Researcher: What surface does this minibinder cover on its target, a NUDIX hydrolase from Chloroflexota?

The target sequence: MHTFRNMSQLNDWLLAKGVDTSSWGKNGSKTVTHLWQEYTRGEVSFQDSPPLRRVNVVQLNIRRDNQVLIEAAQEFCDGRLRHRNQPPSEKMKPGESYIDAALRCCQEELGVSPERVQIIPDTHKIIDVETESISYPGLKTQYTFHIVDATIKNLPESAFWKENEVKDKGDPIRRHYWVWQTV

The starting binder, of 93 residues: MKSILEKLAEKIEEKNKELIKEMALIVSVGPVNINGKKHENALTLILDDDASNVLIILAEYTKKSKDFKLIVKYKLGKFSEKALEIVDKLKVD

Modeller: It lies across several strands and an adjoining loop. Binder N33 and N35 make backbone hydrogen bonds with target D128 and I126, while nearby side chains cover target I127, V129, Y143 and F145. All the structures and effects I describe are computed predictions, plausible but untested by experiment. Each mutant is compared with the template, the best design up to that point.

Researcher: If the D49K mutant were built, would it bind better than the starting design?

Modeller: Probably not; it is predicted to fall short. Binder D49 sits in a loop and hydrogen bonds to target S135. Lysine reverses the charge and may forfeit that bond, but the mutant cannot be placed reliably, so the cause is uncertain.

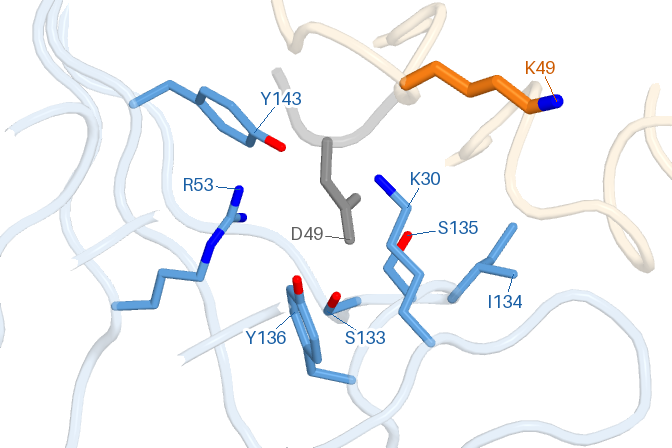
D49K on the earlier pose near target K30, R53 and S135, with the old side chain gray, the new one orange and target residues blue. Here and below, any dashes link polar atoms that lie close in one sampled model; the discussion ignores those that don't recur across predictions.

Researcher: Would you expect L25F, K73E and Y74K together to help the binder engage?

Modeller: No, they are expected to hinder it. Of these binder strand residues, L25 only grazes target I134, K73 has no lasting contact, and Y74 rests against target I127 and I147. Trading that ring for a charge could be the cost, though the mutant's pose is unresolved and no mutation is isolated.

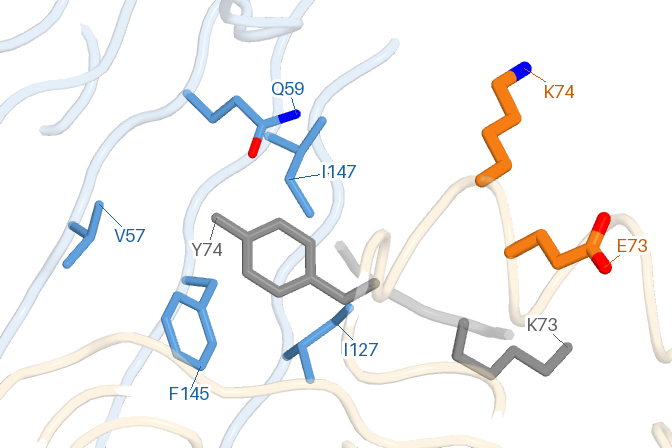
Y74K and K73E on the earlier pose, with target Q59, I127 and I147.

Researcher: Are N35D, D48E and F79L tolerated without loss of affinity?

Modeller: Yes, and predicted affinity even improves, so this becomes the template. Binder loop residue D48 hardly reaches target Y143, whereas E48 forms a salt bridge with target R53 and hydrogen bonds to S133, S135 and the backbone of I134 and S135. The extra methylene seems to bring the carboxylate within reach of these donors. Binder D35 keeps its backbone pairing, L79 has no steady partner, and D50 loses its salt bridge to target K91. E48 is a plausible source of the gain, but the credit belongs to the set.

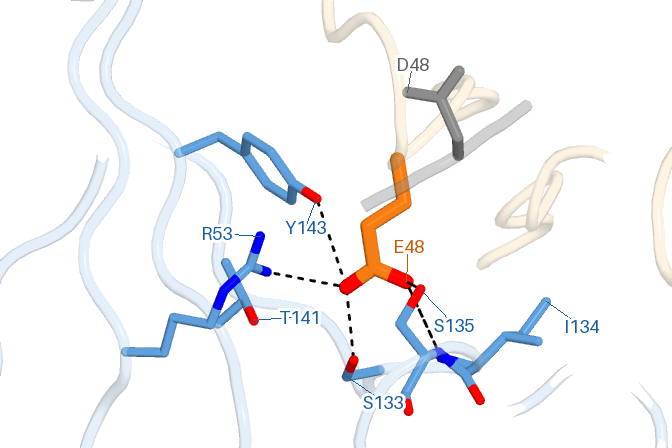
D48E with target R53, S133, I134 and S135.

Researcher: Do D50Q and I56R make it a weaker binder?

Modeller: Yes, far weaker in the prediction. They remove binder D50's salt bridge with target R84 and put a charge where binder I56, on a strand, meets the hydrophobic target I127. Either could hurt, and no dependable pose emerges to distinguish them.

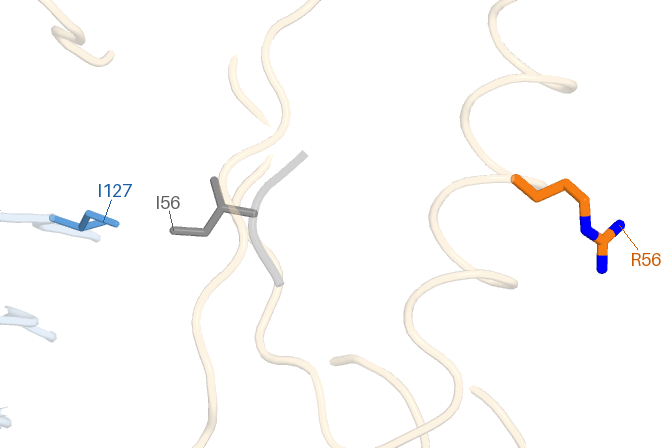
I56R on the earlier pose beside target I127.

Researcher: What happens to affinity when L76H is introduced?

Modeller: Predicted affinity falls sharply. Binder strand residue L76 lies against target Q59 and P87. A rigid, polar imidazole may fit poorly there, although the mutant's placement is too uncertain to show it.

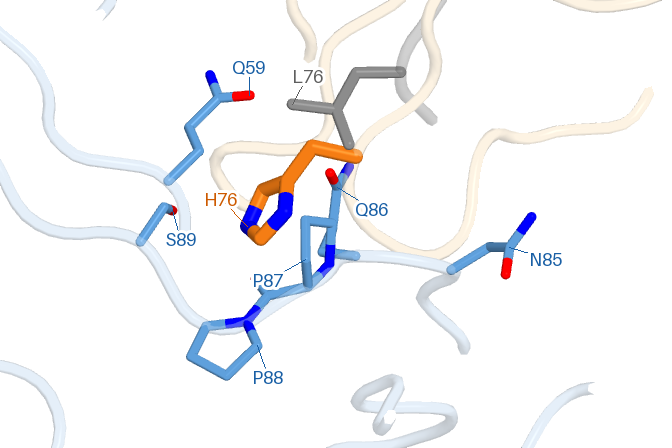
L76H on the earlier pose, near target Q59 and P87.

Researcher: Is E48Y likely to strengthen binding?

Modeller: No, it is predicted to weaken it greatly. Tyrosine only brushes target Y143, giving up the salt bridge to target R53 and the hydrogen bonds to the S133 to S135 loop. The binder shifts and loses packing on target T131 and I134. This suggests that the carboxylate anchors the pose.

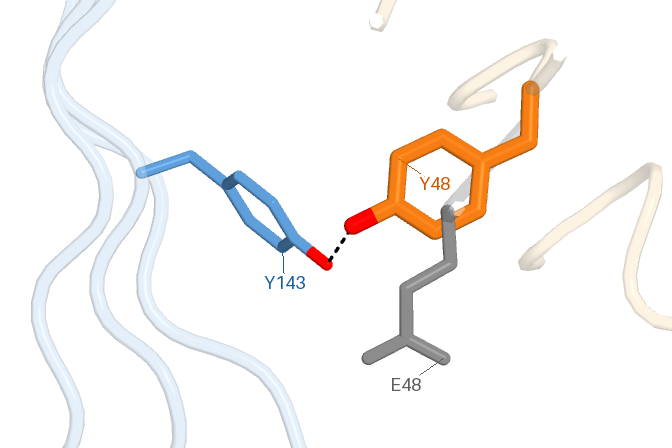
E48Y beside target Y143, with the old binder laid onto the new pose.

Researcher: Assuming D35Y were built, would it beat the template?

Modeller: Probably not; their predicted binding is about even, and D35 stays. In this binder loop, tyrosine keeps contact with target K125 and adds I127, but the pose moves and backbone pairing with target I126 and D128 is lost. New packing may offset the missing bonds.

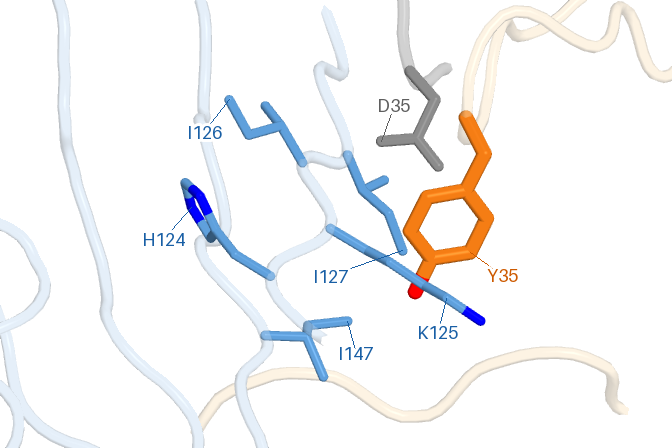
D35Y with target K125, I126 and I127.

Researcher: Should K78E help the binder engage the target?

Modeller: Yes, it is expected to help, and it is carried forward. Binder K78, on the second helix, skims target R84, while E78 settles against target N85. Removing a positive charge near an arginine plausibly eases repulsion. Binder L47 and A51 gain packing on target Q86 and K91 respectively, though some contact with target Y143 and F145 goes.

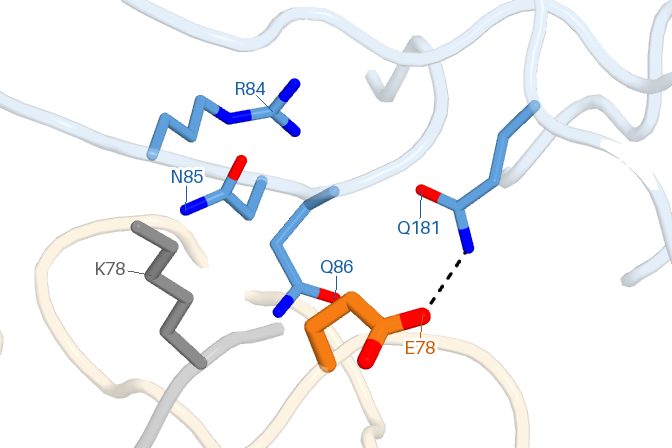
K78E near target R84, N85 and Q86.

Researcher: Can the binder take N53L without losing affinity?

Modeller: Yes, modelled affinity even rises, and L53 joins the template. Both residues at this binder strand position hydrogen bond through the backbone to target Q59 and touch target F145. Leucine probably makes a better neighbour for that aromatic ring than a polar amide does.

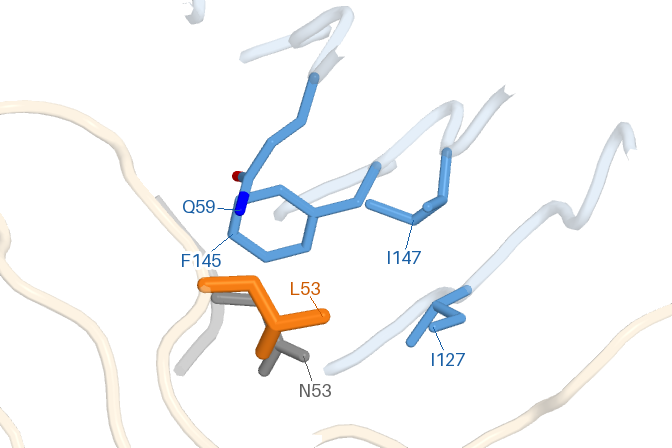
N53L with target Q59 and F145.

Researcher: Does D35L weaken binding?

Modeller: Yes, by a large predicted margin. Leucine retains the packing on target K125 and the backbone pairing with target I126, but cannot make the side-chain hydrogen bond that D35 has to I126 in this template. The binder shifts, losing contacts with target R82, T131 and I134. Since tyrosine is tolerated in an earlier template, the missing aspartate may not be the whole explanation.

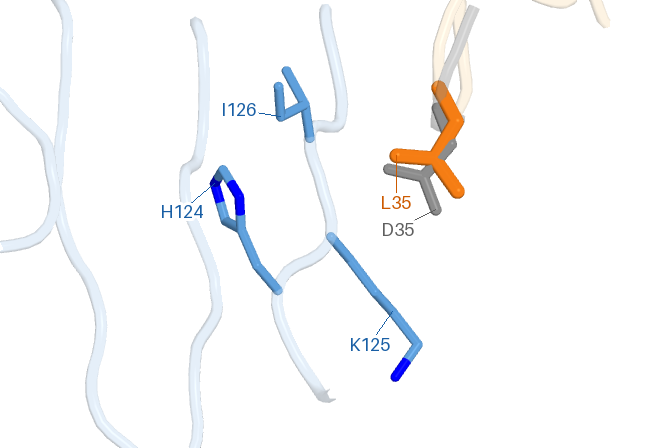
D35L beside target H124, K125 and I126.

Researcher: How does affinity respond to L76G with L79Y?

Modeller: It is predicted to rise, and both enter the template. Binder L79 has no stable contact, whereas Y79 reaches from the helix to lie against target R84 and N85 and hydrogen bond to the backbone of H83. Binder G76 gives up most of leucine's contact with target P87, and binder S52 gains a hydrogen bond to target Q86. Glycine may make room for this target loop while tyrosine grips it, but their contributions cannot be separated.

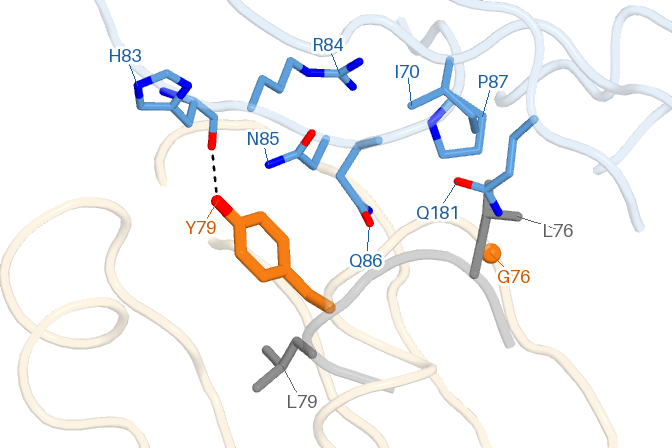
L79Y and L76G with target H83, R84, N85, Q86 and P87.

Researcher: Are D50E and S52E likely to tighten binding?

Modeller: No, computed binding is much weaker. Binder E50 pairs with target R82 in place of R84. On the adjoining binder strand, E52 trades serine's bond to target Q86 for one to target Q74 and comes close to the negative target E71. The pose shifts, and either repulsion or the lost partners could be responsible.

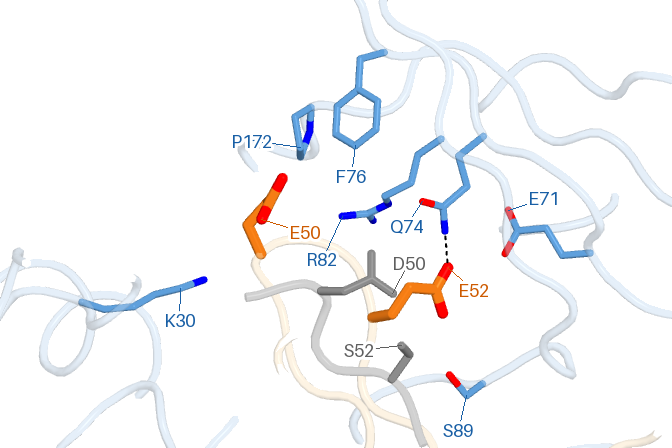
S52E and D50E near target E71, Q74 and R82, with the old binder laid onto the new pose.

Researcher: Would a mutant with T44S and E48H outdo the template?

Modeller: Probably not; its predicted binding falls short. Histidine hydrogen bonds to target S135 and Y143 but lacks glutamate's salt bridge to target R53 and its hold on the loop backbone. Serine, a methyl smaller than binder T44, nearly loses touch with target V129. Both may contribute.

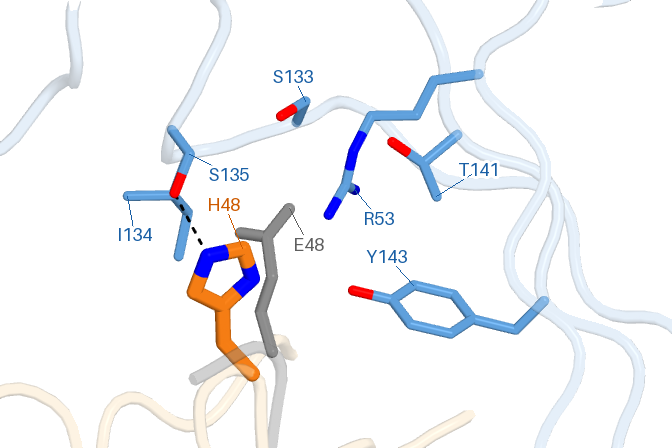
E48H with target R53, S135 and Y143.

Researcher: Would you expect S52A, L53E and Y79T to aid engagement?

Modeller: No, they are predicted to hinder it severely. Binder A52 loses the hydrogen bond to target Q86. Binder E53 leaves target F145 and Q59 for Y143 and a salt bridge with K91. Binder T79 holds target N85 but not H83 or R84. In the shifted pose, new salt bridges apparently fail to repay these combined losses.

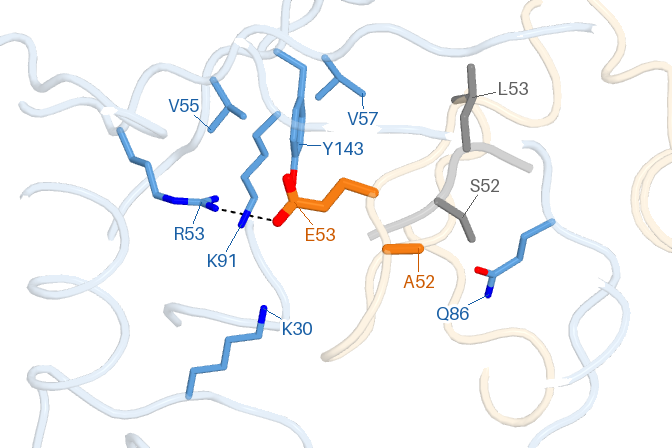
L53E and S52A near target Q86, K91 and Y143, with the old binder laid onto the new pose.

Researcher: Is T44Q tolerated with affinity intact?

Modeller: No, much of the predicted affinity is lost. Glutamine, like threonine, reaches from this binder strand to target V129, but the binder moves and contacts with target T131 and I134 break. The longer side chain may disturb the spacing; the local contact alone doesn't explain the drop.

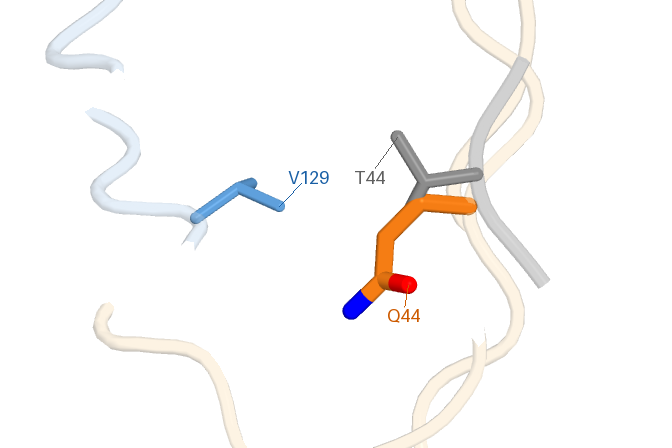
T44Q beside target V129.

Researcher: Does V54L make this a weaker binder?

Modeller: Yes, weaker as modelled. Binder strand residue V54 scarcely meets target Q86, and leucine presses against it. Meanwhile binder M23 and S28 lose their packing on target R84 and T131, so the added bulk may cost contacts elsewhere.

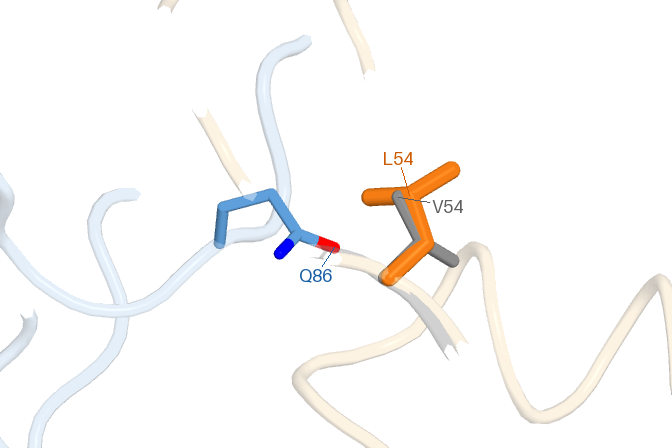
V54L beside target Q86.

Researcher: What happens to affinity with D35Y and Y74R together?

Modeller: Predicted affinity falls steeply. Binder Y35 keeps backbone pairing with target I126 but loses the salt bridge that D35 now makes with target K125. Binder R74 abandons target Q59 and I147 for P87, and the pose shifts. The earlier neutral result for D35Y casts suspicion on Y74R, but the template has changed since then.

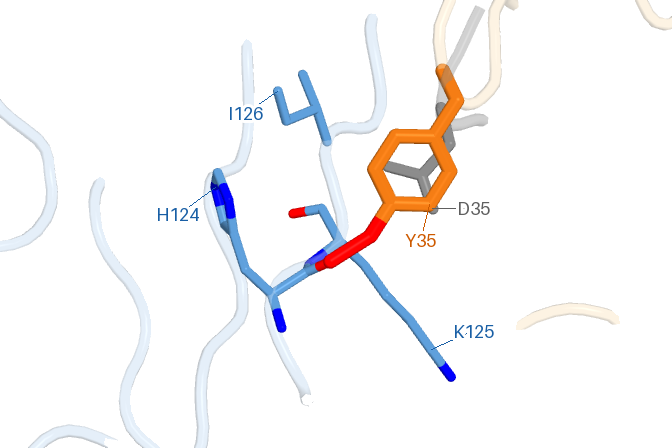
D35Y with target H124, K125 and I126.

Researcher: Which design is best overall?

Modeller: The template carrying N35D, D48E, N53L, L76G, K78E and F79Y relative to the start. Its predicted binding is far better than the starting design's, and its interface is modelled with confidence.

Its sequence: MKSILEKLAEKIEEKNKELIKEMALIVSVGPVNIDGKKHENALTLILEDDASLVLIILAEYTKKSKDFKLIVKYKGGEYSEKALEIVDKLKVD

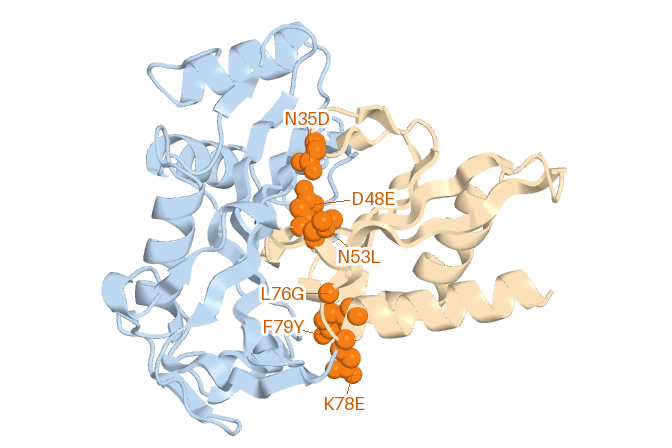
The whole final complex, with the target pale blue, the binder pale orange and side chains that differ from the start as orange spheres.

Researcher: So what does this target want from a binder?

Modeller: The predictions favor a hydrophobic centre with polar anchors around it. In the centre, binder I46 and L53 cover target F145, binder I34 and I56 meet target I127, and binder Y74 covers target I147. Compact side chains suit binder positions 44 and 54, where threonine and valine fare best.

The best-supported anchor is glutamate at binder position 48, which holds target R53 and the S133 to S135 loop. Binder N33 and D35 pair with the target's strand, with D35 also facing target K125. Along target H83 to P87, the favored binder combination is D50, S52, G76, E78 and Y79.

The single mutations argue against tyrosine at binder position 48, lysine at 49, histidine at 76, leucine at 35 and longer side chains at 44 or 54. The combined mutants suggest, less firmly, keeping charges away from 53, 56 and 74. A new contact seldom appears to pay if it comes with a shift that loosens the binder's hold on target T131 and I134.